The binder, a nanobody, covers a patch of bacterial adenosylcobinamide kinase formed by two helical stretches and their adjoining loops. Every statement about binding here, like every structure, rests on computation and not on experiment.

Target sequence: MSRIVLVTGGARSGKSRLAEGMALAYGDPLGYVATGRAGDGEMAERIARHRQRRGSMWQTMEEPLLLKEVIVGHDGYFKAILVDCVTLWLSNLLFAHNDRGRVLDEVRELADVLPNLATPLVLVTNEVGAGIVPENALARTFRDLAGEANQILASAADEVHVAMCGLPLKLKG

Starting nanobody: DVQLQESGGGLVQAGGSLRLSCAASGSISSFRSVGWWRQAPGKEREFVARIYSSGAKYLADSVKGRFTISIDSAENTLALQMNRLKPEDTAVYYCFALDEDNYWGQGTQVTVSS

The predicted pose of the binder on its target:
């Protein structure tokens, strides 16, 4: 039975380190799905770190949009898959579709596949509404969308963890 | 031990059709999922299609609308119907089954000529 874990937190909360540690516990090989584009400086650094570790352990898959498809296509191929991150995936979808309804449909489709998976999956996301928020309409739309998406994914996950101040707290499971 | 055997590969002209079959030594419906991957020369193995025991089907974007995956319970076989074949579809096609472990067939060659 696969374990679906959602790890959330704010910027610099320790959430990536927590999520990586959870994935590593499953062994080798591991899948790392990068949803950000390589041109994003922060994402480029994350991708470089995981590629530096990739010897026999990590295989990096860059996929900004087709997250469900990458996960389903590699089900059973890795000991675990780490997705870094849901927040950037949502941003990419909103930019591509400019339609929050279509973005939420994609999220629901991902959530619907999770019970079928045999591969443990660790999803990293953000607590977007907990920070300083820009006043523009697109930022407000994204904040609400990310909150709704996190609820959908948390409902489908077996465990939900939040990282705050470098400390983990289990919210579900 | 699970044994998977593919059949139905061959040479076909672009635009043509082929049907691949995969026979399993055990009940094909007992797996969590079954499906197809392919590997072209010099490229990494890539996902083609999968069907879960729930009945949910997933296909790679590159083959959606052209390929259909199905299970024939009476014959205990997994099938991949491939229509409107392109030279890019040339590859060795592997049957794949997933339970607690993963299992692969030995592959069948599909060659699509222009």
């Amino acid at each position: 039975m696969s374990r679906i874990v959602l790890v959330t937190g704010g910027a610099r909360s320790g959430k990536s380190r927590l999520a990586e540690g959870m994935a590593l516990a499953y062994g080798d090989p591991l899948g790392y799905v990068a949803t950000g584009r390589a041109g994003d400086g922060e994402m480029a650094e994350r991708i470089a770190r995981h590629r530096q570790r990739r010897g026999s352990m990590w295989q990096t898959m860059e996929e900004p949009l087709l997250l469900k498809e990458v996960i389903v296509g590699h089900d059973g191929y890795f000991k675990a898959i780490l997705v870094d991150c849901v927040t950037l995936w949502l941003s990419n979808l909103l930019f591509a579709h400019n339609d929050r309804g279509r973005v939420l449909d994609e999220v629901r489709e991902l959530a619907d596949v999770l019970p079928n998976l045999a591969t443990p999956l660790v999803l990293v996301t953000n607590e977007v509404g907990a920070g300083i928020v820009p006043e523009n309409a697109l930022a407000r739309t994204f904040r609400d969308l990310a909150g709704e998406a996190n609820q959908i994914l948390a409902s489908a996950a077996d465990e939900v963890h939040v990282a705050m101040c470098g400390l983990p707290l289990k919210l579900k499971g | 031990d699970v044994q998977l055997q593919e059949s139905g590969g061959g040479l076909v002209q672009a635009g043509g059709s082929l049907r691949l079959s995969c026979a399993a030594s055990g009940s094909i419906s007992s797996f969590r999922s079954v499906g197809w991957w392919r590997q072209a020369p010099g490229k990494e193995r890539e996902f083609v299609a999968r069907i879960y025991s729930s009945g949910a089907k997933y296909l790679a974007d590159s083959v959606k609308g052209r390929f259909t995956i199905s299970i024939d319970s009476a014959e205990n076989t997994l099938a991949l119907q491939m229509n409107r074949l392109k030279p890019e579809d040339t590859a060795v096609y592997y049957c794949f089954a997933l339970d607690e472990d993963n299992y692969w067939g030995q592959g069948t060659q599909v060659t699509v000529s222009s």

Numbering is sequential along each chain and follows no antibody convention. On the target, one helix presents Lys68, Glu69, Val72 and Gly73, followed by a loop carrying Asp75, Gly76 and Tyr77. The other presents Glu109, Asp112, Val113 and Asn116, followed by loop residues Leu117 and Ala118. The nanobody meets this surface with its three CDR loops and part of its framework. Each round modifies the current lead, initially the starting design, and is compared with it.

## Round 1

Binder Tyr58 to Phe is combined with Leu98 to Phe. Tyr58, in CDR2, packs against target Lys68, Val72 and Val113, while Leu98, in CDR3, lies against target Asp75, Gly76 and Ala118. The modelled interface improves, and both substitutions are carried forward.

Phe58 keeps the same partners, and Phe98 touches Gly76 and Ala118 but not Asp75. Binder Phe47 gains packing with target Glu69 and Val72, and binder Asp61 gains a backbone hydrogen bond to Glu69, while binder Arg32 loses its bond to the target Leu117 backbone. A flat ring may suit the small glycine and alanine, though this round cannot apportion the credit.

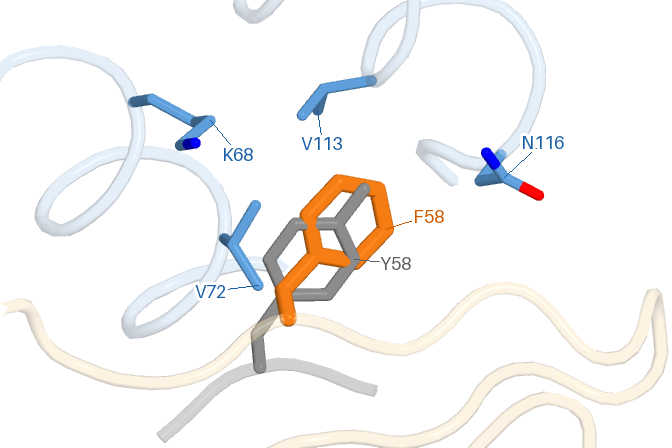
Binder Tyr58 to Phe beside target Lys68, Val72, Val113 and Asn116, with the old side chain gray, the new one orange and the target residues blue. In every panel, a dashed line is a polar contact in that particular model; the description keeps to bonds found in a majority of the models.

## Round 2

The substitutions are Tyr52 to Phe and Phe98 to Tyr. Binder Tyr52, in CDR2, hydrogen-bonds to target Asp75 and rests against Asn116, and Phe98 covers target Gly76 and Ala118. The result is a large predicted loss.

The variant cannot be placed reliably on the target, so its contacts are unknown. Removing a bonded hydroxyl at 52 or adding one in a snug site at 98 could each be responsible.

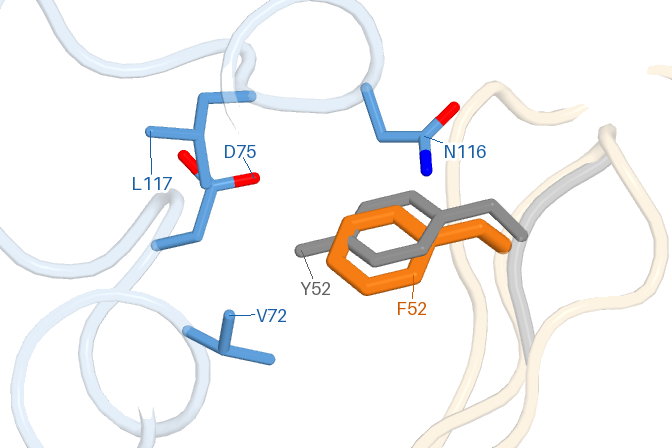
Binder Tyr52 to Phe near target Val72, Asp75, Asn116 and Leu117.

## Round 3

Tyr52 to His accompanies Phe58 to Leu. These binder rings touch target Asp75 and Asn116, and target Lys68, Val72 and Val113, respectively. The modelled interface deteriorates sharply.

No dependable binding orientation emerges. Histidine may be too short to reach Asp75, and leucine offers less surface to the valines, but the effects cannot be separated.

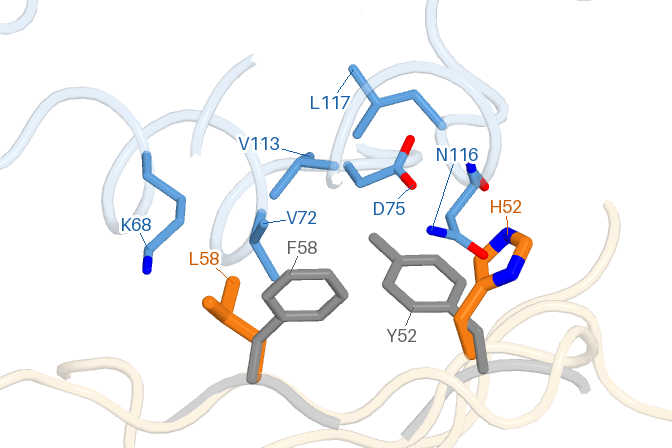
Binder Phe58 to Leu and Tyr52 to His, overlaid on the lead's pose beside target Lys68, Val72, Asp75, Val113 and Asn116.

## Round 4

Phe98 to Leu restores the starting binder residue over target Gly76 and Ala118. The modelled interaction gets weaker, and Phe98 stays.

Leu98 touches both residues and regains Asp75, and binder Arg32 bonds to the backbone of target Asn116 and Leu117. However, binder Phe47 loses its packing with Glu69 and Val72, and binder Arg50 its packing with Asp75. This isolates a benefit of Phe98, which seems to help seat other parts of the nanobody.

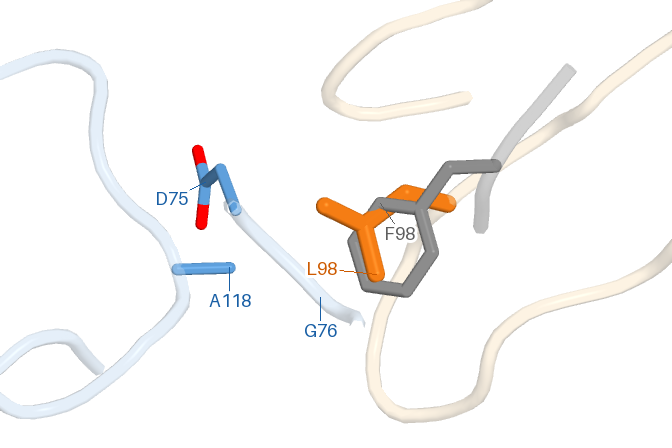
Binder Phe98 to Leu beside target Asp75, Gly76 and Ala118.

## Round 5

Arg32 to His, in CDR1, is paired with Ser53 to Asn, in CDR2. Binder Arg32 packs against target Ala118, whereas Ser53 has no persistent partner on the target. The pair is computed to be favorable and enters the current lead.

His32 keeps the Ala118 contact and adds a hydrogen bond to the target Asn116 backbone. Asn53 also makes no lasting contact. The compact, less flexible histidine is the more obvious explanation, but neither substitution is tested alone.

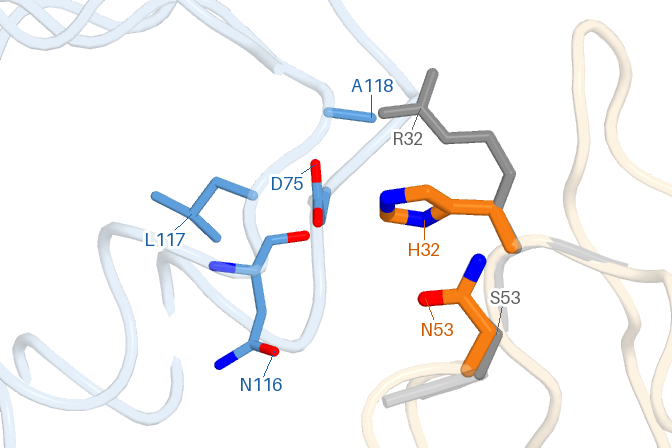
Binder Arg32 to His and Ser53 to Asn near target Asp75, Asn116, Leu117 and Ala118.

## Round 6

Ser54 to His replaces a small CDR2 residue that hydrogen-bonds to target Asn116. A large predicted loss follows.

His54 still bonds to Asn116. Binder Phe58 now touches Asn116 and leaves Lys68, while binder Phe47 loses target Glu69. The bulkier side chain probably keeps its bond at the cost of shifting neighboring contacts.

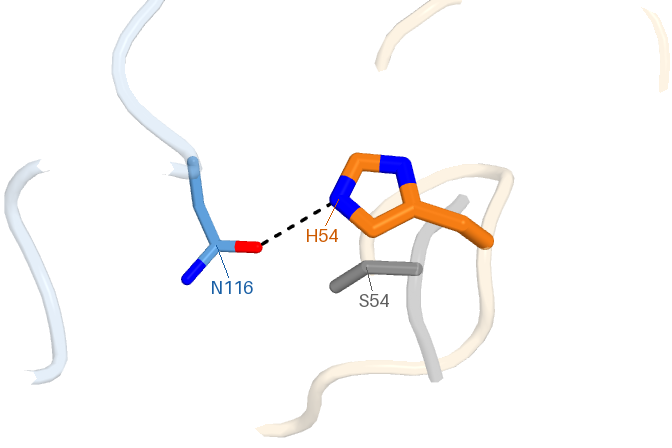
Binder Ser54 to His beside target Asn116.

## Round 7

Phe58 to Tyr returns a hydroxyl to the binder ring lying on target Lys68, Val72 and Val113. The modelled interaction is essentially unchanged, and the current lead keeps Phe58.

Tyr58 preserves the packing and adds a hydrogen bond to target Asn116, which may merely repay the cost of taking the hydroxyl out of water. Together with round 4, this points to Phe98 as the main source of the first predicted gain.

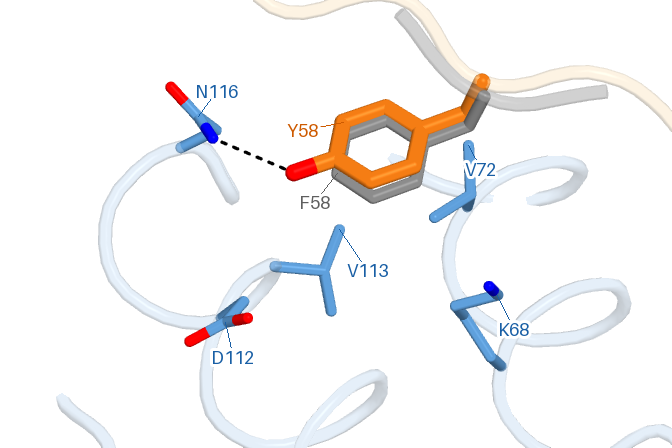
Binder Phe58 to Tyr among target Lys68, Val72, Asp112, Val113 and Asn116.

## Round 8

Tyr52 to Phe is now combined with Phe98 to Leu. In the current lead, Tyr52 engages target Asp75 and Asn116, and Phe98 covers Gly76 and Ala118. The combination is computed to be unfavorable.

Phe52 packs against Val72 and Asn116 but cannot bond to Asp75, and Leu98 touches only Gly76. Since Leu98 alone gave a predicted loss in round 4, the cost of the missing hydroxyl remains uncertain. The milder outcome than in round 2 casts suspicion on Tyr98, although the lead has changed in between.

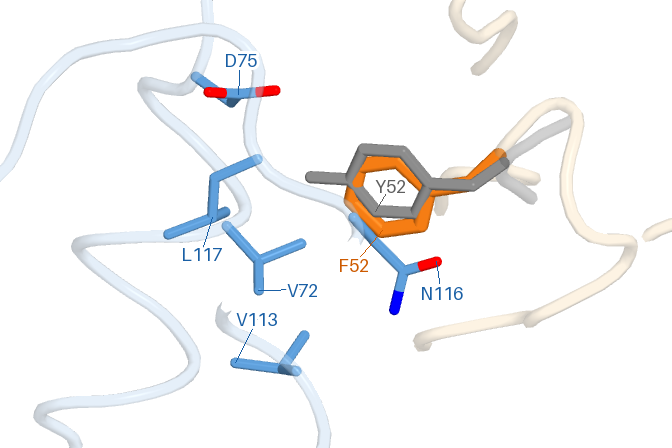
Binder Tyr52 to Phe near target Val72, Asp75, Val113, Asn116 and Leu117.

## Round 9

Phe58 to Tyr comes with Phe98 to Pro, altering the binder's contacts with target Lys68, Val72 and Val113 and with target Gly76 and Ala118. The modelled interaction gets much weaker.

Tyr58 bonds to Asn116 and keeps the valines but leaves Lys68. Pro98 touches only Gly76, and binder Asn102 loses both its hydrogen bond to the Gly76 backbone and its packing with target Tyr77. Because Tyr58 alone was neutral, proline is the likely cause, perhaps by reshaping CDR3.

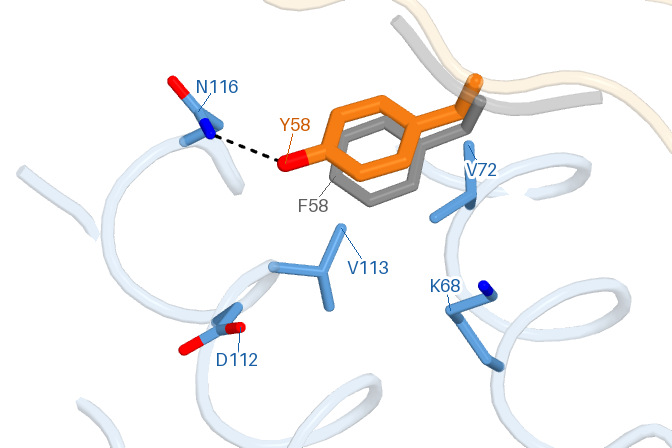
Binder Phe58 to Tyr beside target Lys68, Val72, Asp112, Val113 and Asn116.

## Round 10

Tyr52 to Asn is made alone, at the binder position that bonds to target Asp75 and leans on Asn116. The modelled interface deteriorates severely.

The variant has no well-defined position on the target. Asparagine can form hydrogen bonds but lacks tyrosine's reach and flat surface, so polarity alone appears insufficient here.

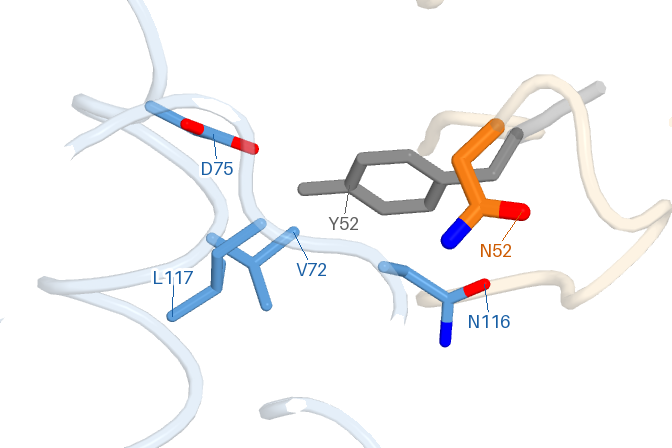
Binder Tyr52 to Asn, superposed on the lead's pose near target Val72, Asp75, Asn116 and Leu117.

## Round 11

The substitutions are Ser54 to Leu and Phe98 to Leu. Binder Ser54 bonds to target Asn116, and Phe98 rests on target Gly76 and Ala118. Together they are computed to be strongly unfavorable.

Leu54 only grazes Asn116, and Leu98 retains just Gly76. The predicted loss exceeds that from Leu98 in round 4, suggesting an added cost at 54. With round 6, this implies that the position suits a side chain both small and polar.

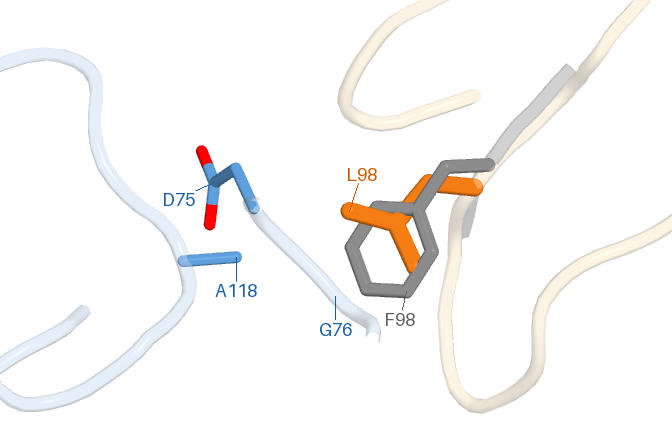
Binder Phe98 to Leu next to target Asp75, Gly76 and Ala118.

## Round 12

Arg50 to Thr changes a CDR2 residue that packs against target Val72 and Asp75 and hydrogen-bonds to their backbone. The predicted loss is large.

Thr50 keeps only the Val72 packing. Binder Phe58 loses Lys68 and Val72, and a new salt bridge between binder Asp61 and target Lys68 does not compensate. Arginine's long, positively charged side chain probably suits the backbone carbonyls exposed where this helix ends, which threonine cannot reach.

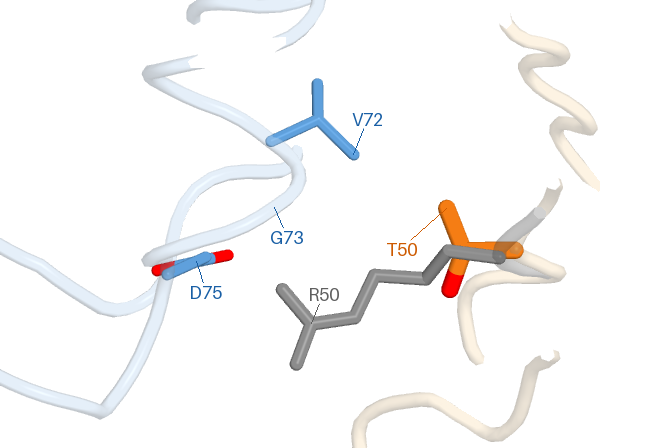
Binder Arg50 to Thr beside target Val72, Gly73 and Asp75.

## Round 13

Tyr52 to Met is paired with Asn102 to Asp. Binder Tyr52 contacts target Asp75 and Asn116, while Asn102, in CDR3, bonds to the target Gly76 backbone and touches Tyr77. The modelled interaction becomes far weaker.

No trustworthy complex is obtained. Methionine has neither ring nor hydroxyl, and aspartate exchanges a hydrogen-bond donor for a negative charge near an acidic loop. Either could contribute.

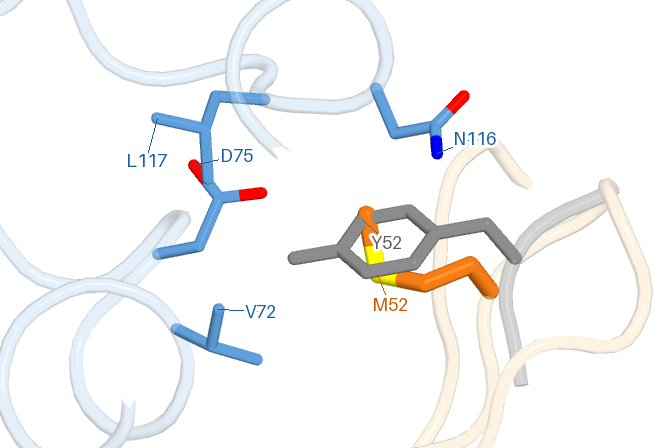
Binder Tyr52 to Met near target Val72, Asp75, Asn116 and Leu117.

## Round 14

Arg50 to Tyr accompanies Phe58 to His. Binder Arg50 bonds to the backbone of target Val72 and Asp75, and Phe58 spans target Lys68, Val72 and Val113. The modelled interface deteriorates greatly.

The nanobody's placement becomes uncertain. Tyrosine probably cannot reproduce arginine's bonding, consistent with round 12, and histidine may be too polar for the valines, but their separate costs are unknown.

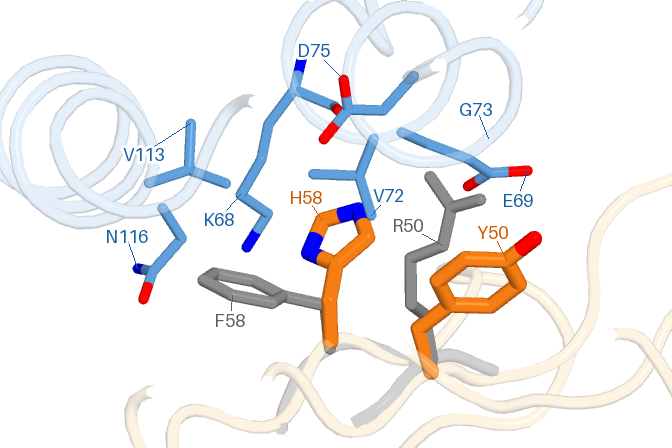
Binder Phe58 to His and Arg50 to Tyr, laid onto the lead's pose beside target Lys68, Glu69, Val72, Asp75 and Val113.

## Round 15

Tyr52 to Ser and Phe98 to Ile replace the binder rings facing target Asp75 and Asn116, and target Gly76 and Ala118. This is computed to be highly unfavorable.

The model does not settle on a reliable arrangement. Serine's hydroxyl presumably falls short of Asp75, and branched isoleucine may fit the Gly76 surface poorly, though neither effect is isolated.

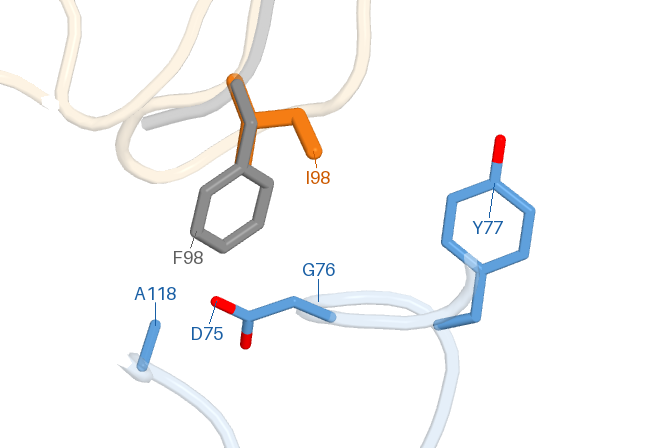
Binder Phe98 to Ile, overlaid on the lead's pose near target Asp75, Gly76, Tyr77 and Ala118.

## Round 16

Glu100 to Gly removes a CDR3 side chain with no consistent target contact. The modelled interaction gets stronger, and the substitution is kept.

Gly100 has no steady partner either, so contacts do not explain the predicted gain. Greater backbone freedom or less negative charge near an acidic surface might contribute.

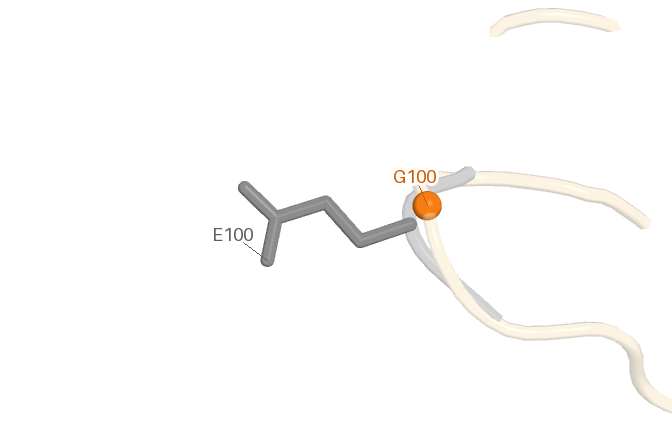
Binder Glu100 to Gly, with no target residue near enough to be drawn.

## The resulting design

The best design comes from round 16 and carries Arg32 to His, Ser53 to Asn, Tyr58 to Phe, Leu98 to Phe and Glu100 to Gly. It shows a large predicted gain over the start, and its interface is modelled with confidence.

Final sequence: DVQLQESGGGLVQAGGSLRLSCAASGSISSFHSVGWWRQAPGKEREFVARIYNSGAKFLADSVKGRFTISIDSAENTLALQMNRLKPEDTAVYYCFAFDGDNYWGQGTQVTVSS

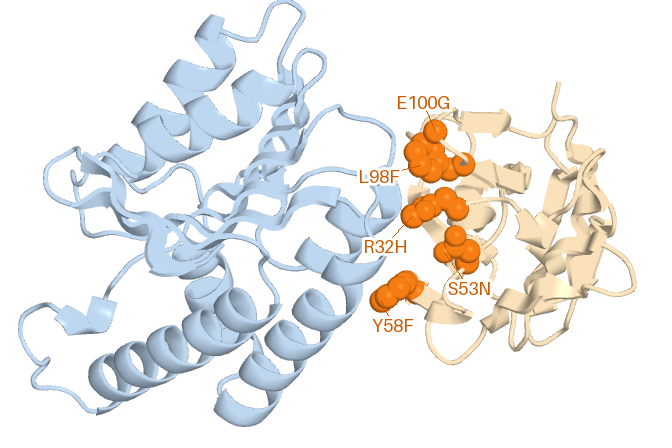
The final complex, with the target pale blue, the binder pale orange and the side chains that differ from the start as orange spheres.

## What the predictions favor

The predictions favor a CDR2 with arginine at 50 to bond to the target Val72 and Asp75 backbone, tyrosine at 52 to reach Asp75, and a small polar serine at 54 for Asn116. Binder position 58 accepts either phenylalanine or tyrosine over target Val72 and Val113. In CDR3, phenylalanine at 98 is preferred over target Gly76 and Ala118, as is glycine over glutamate at 100. His32 and Asn53 are supported only as a pair.

Other binder residues complete the modelled interface: Asn102 bonds to the target Gly76 backbone, Trp37 and Phe47 cover Gly73, Phe96 and Trp104 meet Tyr77, and Lys64 forms a salt bridge with Glu109.

The predictions argue against shortening Arg50, enlarging Ser54, giving up the large aromatic ring at 52, or placing leucine or proline at 98. An added hydrogen bond is not reliably a predicted gain, and the fit of the surrounding side chains appears to matter at least as much.